The target was a CarD family transcriptional regulator from Lachnospiraceae bacterium, possibly a single domain of the protein.

Target sequence: MTNRIEVNEAVMHIPEGVCKVTGIIERDLSSLGTRQYYILVPVYNTGTKIYIPTDNGPAKMRELLTRDEVLELIDSIPECESVWIENDKERMAAFSSIVSRCDHHEMLCLIRTLRDKHAEKLRTGKKFHSADERIFKEAERILFGEFGYVLNLKPSEVGPFIAERIKDRDPELQMTS

Starting minibinder sequence: MEDLFELAYRVLKKRFPKYSEEEILKILKDNLDSIVIKDNILTIRIKDGDYDIIIRLDLKTKNIEIVTAKLE

Backbone model:
């Protein structure tokens, strides 16, 4: 990510997801000098506004993937290794850290891990922990939001698109169809 | 209430009433991580060493919640 982001660019923001930069404002803080802020609006929640200092913004934002990069990442899902941790406290800390870093591969493996664990719980008549479900939904919201934006798909279309693309190489999807 | 910076200033002044105006502005200059408005909740995230200080104002009820979270 460059140190300079232009108005109308789309960026990934942690944790709000894909945002548009709608403006840059400057505040005169008198003897403290001036400071500039990006104004971000999430593309899927236009009622939200985010002010971020321009000198701190690169640490909280990253560039979107290209279309080819998204497709490559989707194609790699069958090769993801599980990141499941049996200890609840350790697991929640690790999963929260993965979401906070918002690394594409880590997020993808987290999503696959939780998808598989959810399916396992359903097959055994057990409930999926609410904390795991919250992280699963949050990770999907962030990563699949980016995928949908880049692929020009509605959010509701991203999951089916991924499933269709990888179904022959994904044991879990083969079991459910 | 279109300027989130002004709103954040007022919330910080209310939270730290013994701080001067310049001290509040210094927090906004040096320690502000983000100001977010979402679902009528204003969230101000401030970095304080190894901790985040998160101040939430519910714009409908005017309730203020303050949370300190360790940065990991």

Everything said here about binding, structures and outcomes alike, comes from computational prediction and was not measured.

The first candidate carried p.Phe5Lys in helix 1 of the binder, where the phenyl ring lay against the target's Arg27, Leu29 and Tyr37. It scored below the starting design, which remained the current lead. The lysine variant could not be placed on the target with confidence. Probably a flexible, charged chain was a poor substitute for a ring on this largely nonpolar patch, especially beside a positive arginine.

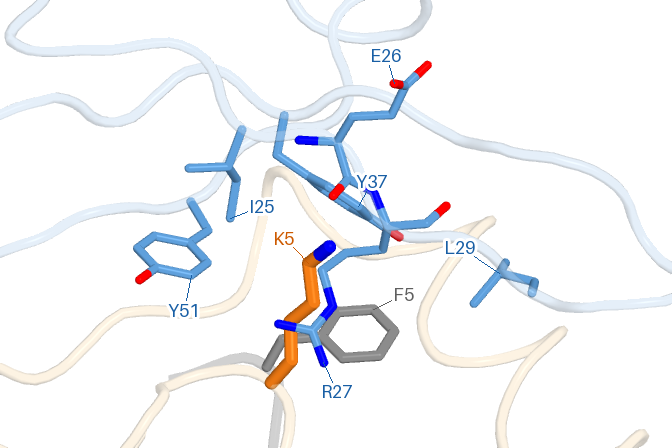
Close-up of p.Phe5Lys laid onto the earlier design's pose near target Arg27, Leu29 and Tyr37, with the old side chain gray, the new one orange and target residues blue. These views use one predicted model apiece and draw its polar contacts as dashes; the discussion ignores those that don't recur across predictions.

In binder helix 2, p.Leu28Ile replaced a leucine that only grazed target Arg35 and Tyr37. The candidate scored about level with the current lead and was not kept. Isoleucine brushed the same residues and target Leu29, suggesting that either isomer could serve at this marginal position.

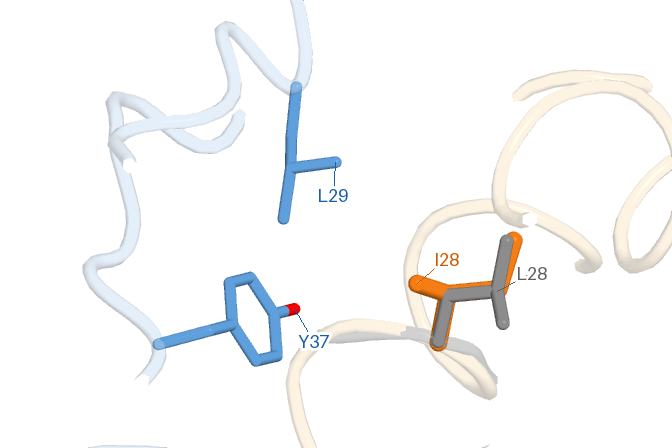
The p.Leu28Ile site with target Leu29 and Tyr37.

The mutation p.Asp33Tyr, in binder strand 1, removed an aspartate that rested against target Lys60 and formed a salt bridge with it. This candidate was superior by the score and became the current lead. Tyrosine lay against both Pro58 and Lys60 of the target. An aromatic face suits a proline ring and the hydrocarbon part of lysine, and this probably outweighed the lost ion pair. The gain came even though binder Arg45 now sat near the like-charged Lys60 and binder Lys38 lost its salt bridge to target Glu16.

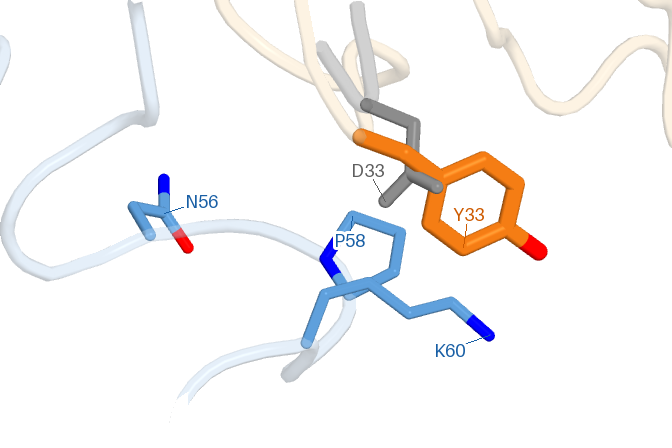
Binder p.Asp33Tyr beside target Asn56, Pro58 and Lys60.

Farther along the strand, p.Lys38Arg changed a lysine that leaned on target Thr48. The score was essentially unchanged, and lysine stayed. Arginine kept that contact, added a hydrogen bond to Thr48 and made a salt bridge with target Glu16, while binder Tyr33 lost touch with target Lys60. The changes may have offset one another, and either basic residue seemed acceptable.

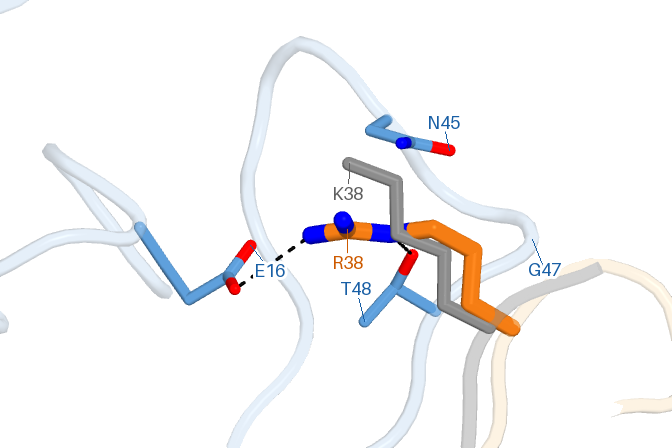
The p.Lys38Arg mutation with target Glu16, Asn45, Gly47 and Thr48.

Binder Ile37, also in strand 1, paired its backbone with that of target Lys49 and nestled against the same residue. Shortening it with p.Ile37Val gave a candidate that scored below the current lead. The backbone hydrogen bond survived, but neither valine nor binder Leu4 packed against Lys49. Isoleucine's extra carbon probably helped cover the lysine's long hydrocarbon stem.

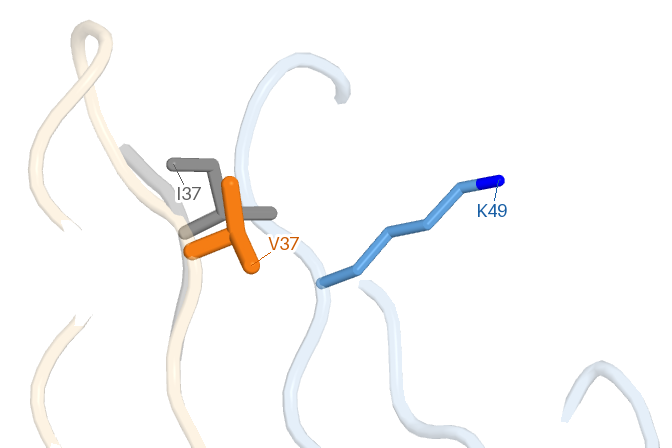
Binder p.Ile37Val next to target Lys49.

The candidate p.Lys26Val altered a helix 2 lysine that made only faint contact with target Leu32. It was inferior by the score and was set aside. Valine sat more closely against that leucine, so the contacts did not explain the result. One possibility was that a side chain branched at the beta carbon suited the helix poorly.

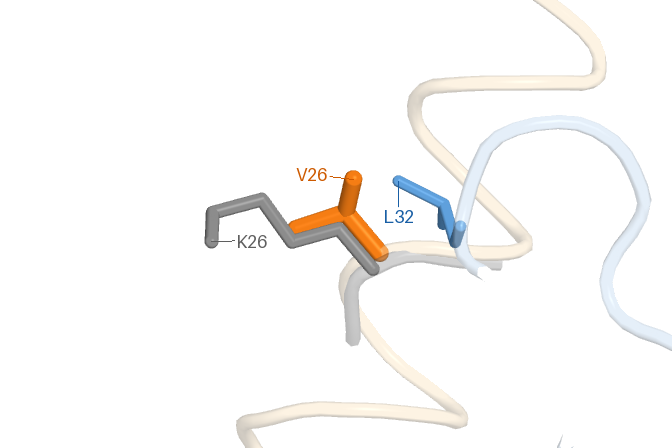
The p.Lys26Val site and target Leu32.

With p.Leu4Arg, a charge was introduced in helix 1 where leucine had lain against target Lys49 and Tyr51. The current lead scored above this candidate. Arginine still met Tyr51 but not Lys49, whose positive charge may have repelled it. Binder Glu6 also lost its salt bridge to target Arg27, and binder Glu22 its hydrogen bond to target Ser31.

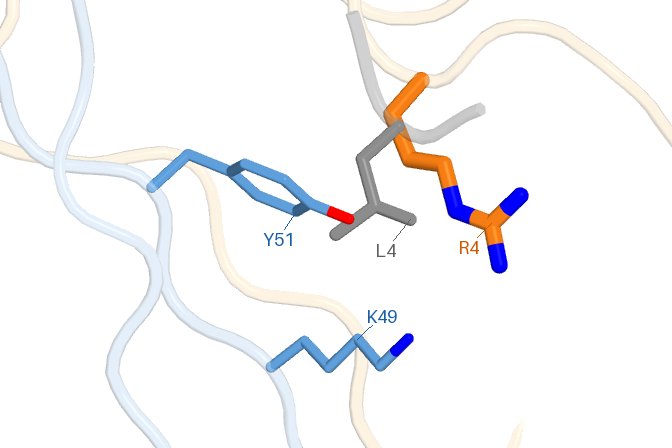
Binder p.Leu4Arg with target Lys49 and Tyr51.

Next, p.Phe5Tyr added a hydroxyl to the ring that sat among target Arg27, Leu29 and Tyr37. The candidate scored below the current lead. Tyrosine kept those partners and reached target Tyr51, but the salt bridge from binder Glu6 to Arg27 disappeared. The hydroxyl found no hydrogen bond on the target, so, taken with the lysine result, the site seemed to prefer a wholly nonpolar side chain.

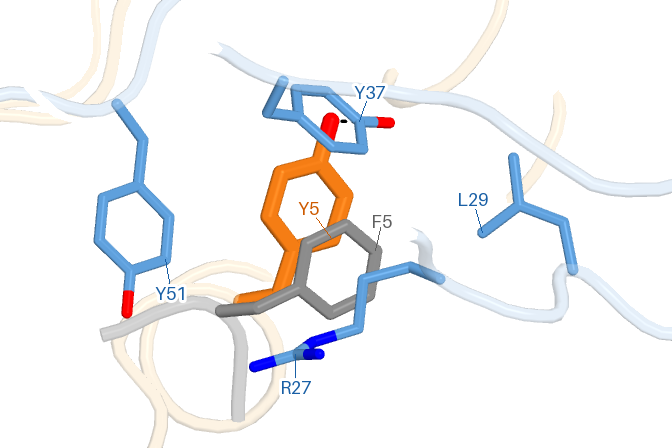
The p.Phe5Tyr mutation among target Arg27, Leu29, Tyr37 and Tyr51.

The mutation p.Tyr33Trp enlarged the binder ring that covered target Pro58 and Lys60. By the score it was inferior, and tyrosine was retained. Tryptophan touched Lys60 but missed Pro58, and the binder also lost hydrogen bonds to target Ser31 and Tyr37. Tyrosine's advantage over both aspartate and tryptophan may have lain in reaching the proline.

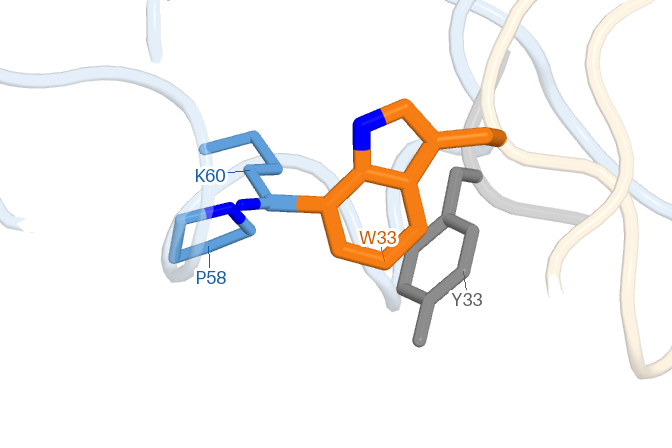
Binder p.Tyr33Trp alongside target Pro58 and Lys60.

At the neighboring strand position, p.Ser34Glu replaced a small serine that just skimmed target His13, Ile50, Tyr51 and Ile52. This candidate scored above the current lead and took its place. Glutamate formed a hydrogen bond with His13 and rested against Ile50. Its length probably let the carboxylate reach a polar partner while its stem covered a nonpolar one. New backbone hydrogen bonds from binder Leu28 and Leu32 to target Arg35 may also have helped, although some helix 1 contacts were lost.

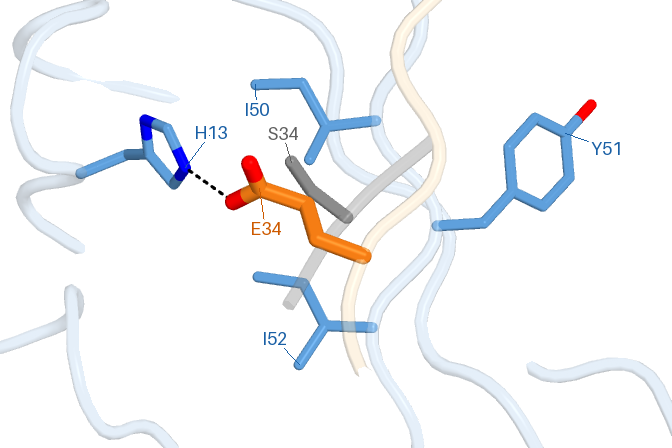
The p.Ser34Glu site with target His13, Ile50, Tyr51 and Ile52.

In this lead, binder Lys38 lay against target Glu16 and Thr48 and had regained its salt bridge to Glu16. The candidate p.Lys38Phe scored far below it. Phenylalanine touched target Gly47 and Thr48 but left Glu16 without that partner. Since arginine had been tolerated, a positive charge near the acidic residue was the likely requirement.

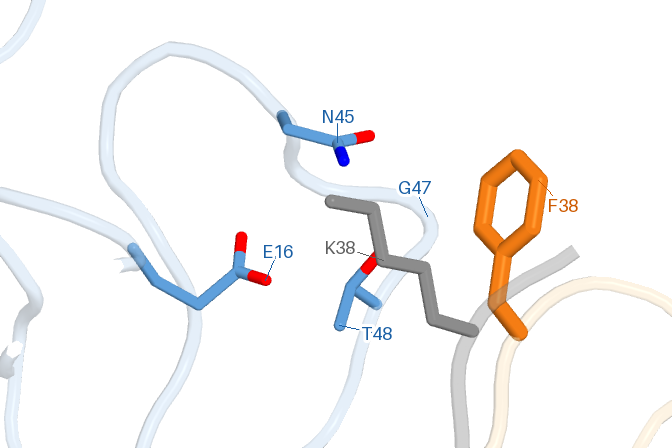
Binder p.Lys38Phe near target Glu16, Asn45, Gly47 and Thr48.

The mutation p.Lys26Arg revisited the helix 2 lysine at the fringe of target Leu32. The score could hardly separate this candidate from the current lead, which was kept. Like valine, arginine made fuller contact with the leucine without any benefit. Unlike valine, it preserved a long, charged, helix-friendly side chain, which may be why it did no harm.

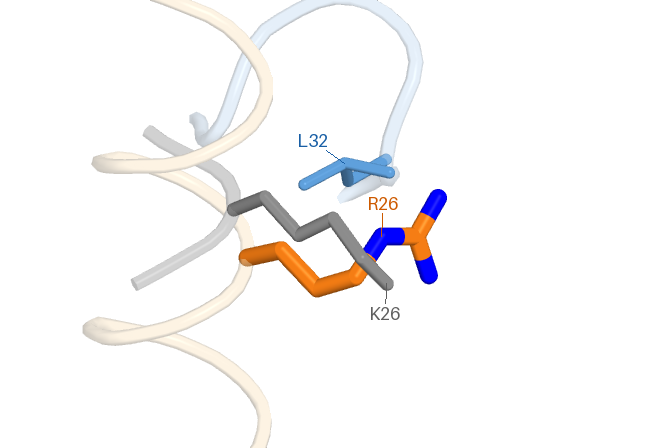
The p.Lys26Arg mutation beside target Leu32.

The binder's own Leu32, in the loop before strand 1, made a backbone hydrogen bond to target Arg35. Changing it with p.Leu32Phe produced a candidate that was greatly inferior by the score. The bond persisted and the ring met target Tyr37, while binder Lys38 packed less against target Glu16. These contacts hardly accounted for so large a drop, though the ring may have crowded the loop.

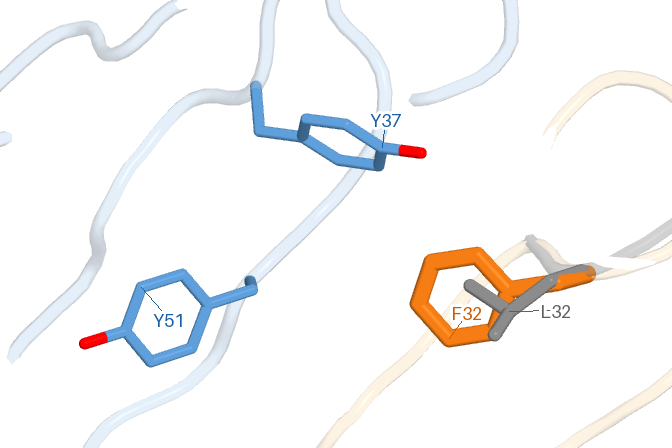
Binder p.Leu32Phe with target Tyr37 and Tyr51.

In strand 1, p.Ile35Asp replaced an isoleucine that was joined backbone to backbone with target Tyr51 and also lay against it. The candidate scored far below the current lead, and no reliable binding arrangement was predicted. Aspartate is a poor strand former, and its charge would be costly to bury, so it probably disrupted the pairing between binder and target strands.

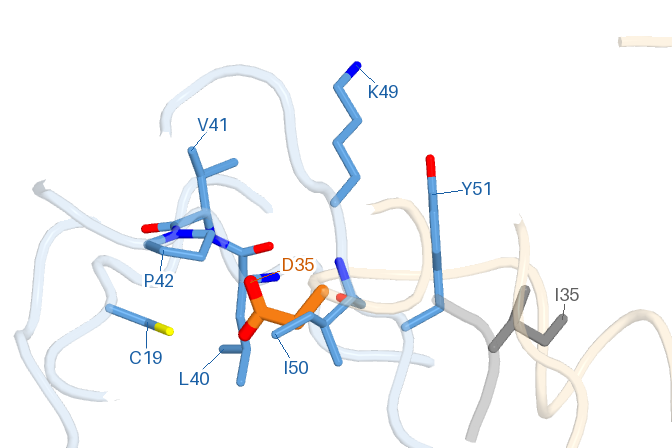
The p.Ile35Asp variant laid onto the earlier design's pose, with target residues including Lys49, Ile50 and Tyr51.

The candidate p.Leu32Val shortened the binder loop residue whose backbone bonded to target Arg35. It was superior by the score and was adopted as the current lead. Valine itself only brushed target Pro53, and the Arg35 bond was absent in this model. However, binder Leu4 and Ile37 both settled against target Lys49, and binder Phe5 returned to target Leu29. A smaller residue probably let the surrounding binder seat better.

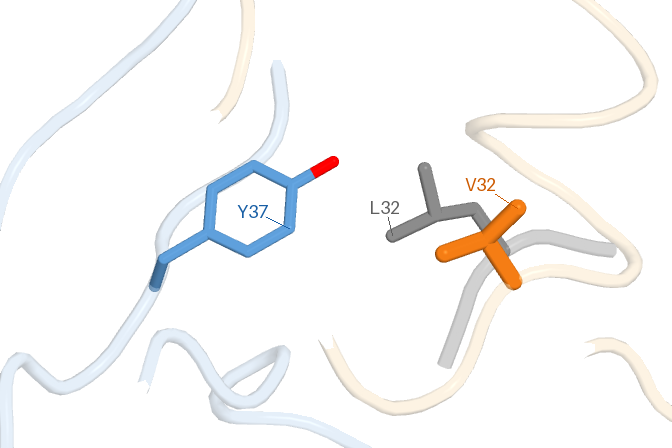
The p.Leu32Val site near target Tyr37.

That valine, with its light touch on target Pro53, was then exchanged in p.Val32Tyr. The candidate scored below the current lead. Tyrosine made hydrogen bonds to target Arg35 and Tyr37, a backbone bond to target Asn56, and contact with Pro53. But the binder shifted, breaking the salt bridge from its Asp3 to target Arg27 and pulling its Leu4 off target Lys49 and Tyr51. As with phenylalanine, bulk here seemed to cost more than its local contacts returned.

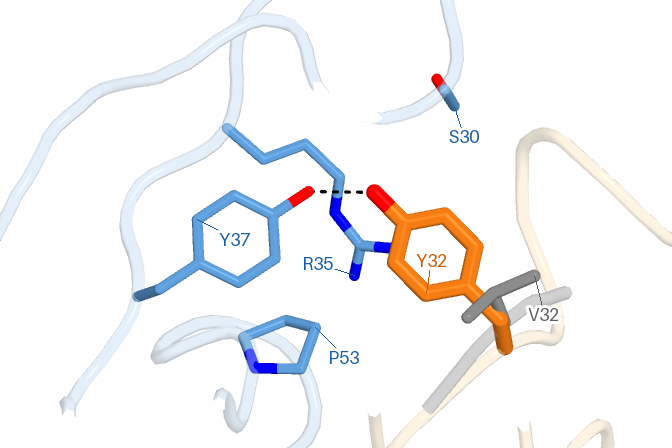
Binder p.Val32Tyr among target Ser30, Arg35, Tyr37 and Pro53.

The mutation p.Val36Met lengthened a strand 1 residue that had touched only target Ile50. This candidate scored above the current lead and replaced it. Methionine kept Ile50 and extended to target Glu16 and Thr48, while binder Leu4 gained a backbone hydrogen bond to target Tyr51. The long, flexible side chain probably filled space that valine could not reach.

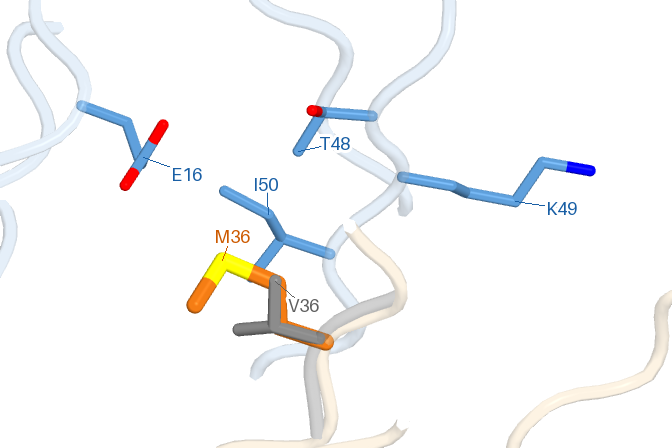
The p.Val36Met mutation with target Glu16, Thr48, Lys49 and Ile50.

In helix 2, p.Leu25Val trimmed a binder leucine that rested on target Leu29. The result was inferior by the score, and leucine stayed. Valine touched target Leu29 and Leu32, but binder Leu4 lost its Lys49 contact and its hydrogen bond to Tyr51, and binder Glu22 lost target Ser31. The shorter, beta-branched residue may have changed how the helices sat on the target.

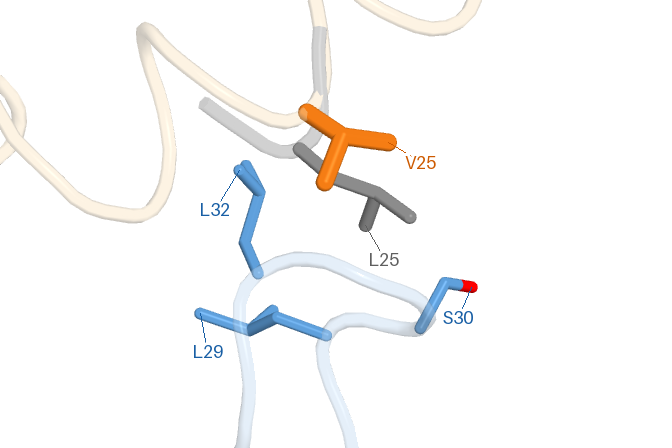
Binder p.Leu25Val beside target Leu29, Ser30 and Leu32.

The best design overall carried p.Leu32Val/p.Asp33Tyr/p.Ser34Glu/p.Val36Met. It scored far above the starting design, and its interface was predicted with confidence.

Final sequence: MEDLFELAYRVLKKRFPKYSEEEILKILKDNVYEIMIKDNILTIRIKDGDYDIIIRLDLKTKNIEIVTAKLE

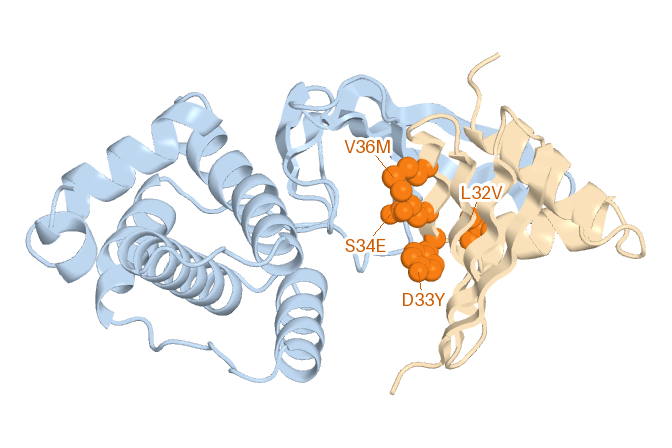
The whole final complex, with the target pale blue, the binder pale orange and side chains that differ from the start as orange spheres.

The predictions favored a binder strand paired with target Lys49 and Tyr51 through the backbones of Ile37 and Ile35. Along that strand, they favored tyrosine at 33 near target Pro58 and Lys60, glutamate at 34 for His13 and Ile50, methionine at 36 across Glu16, Thr48 and Ile50, and lysine or arginine at 38 for Glu16. From the binder's helices, they favored nonpolar side chains: Leu4 against target Lys49 and Tyr51, Phe5 among Arg27, Leu29, Tyr37 and Tyr51, and Leu25 against Leu29. Loop position 32 did best with a compact valine, while the conservative swaps at 26 and 28 made little difference.

The computed results argued against charge at binder positions 4, 5 and 35, a hydroxyl on the ring at 5, aromatic residues at 32 and 38, tryptophan at 33, and valine at 25, 26 and 37. Extra local contacts often brought no predicted benefit, particularly when contacts elsewhere in the interface were lost.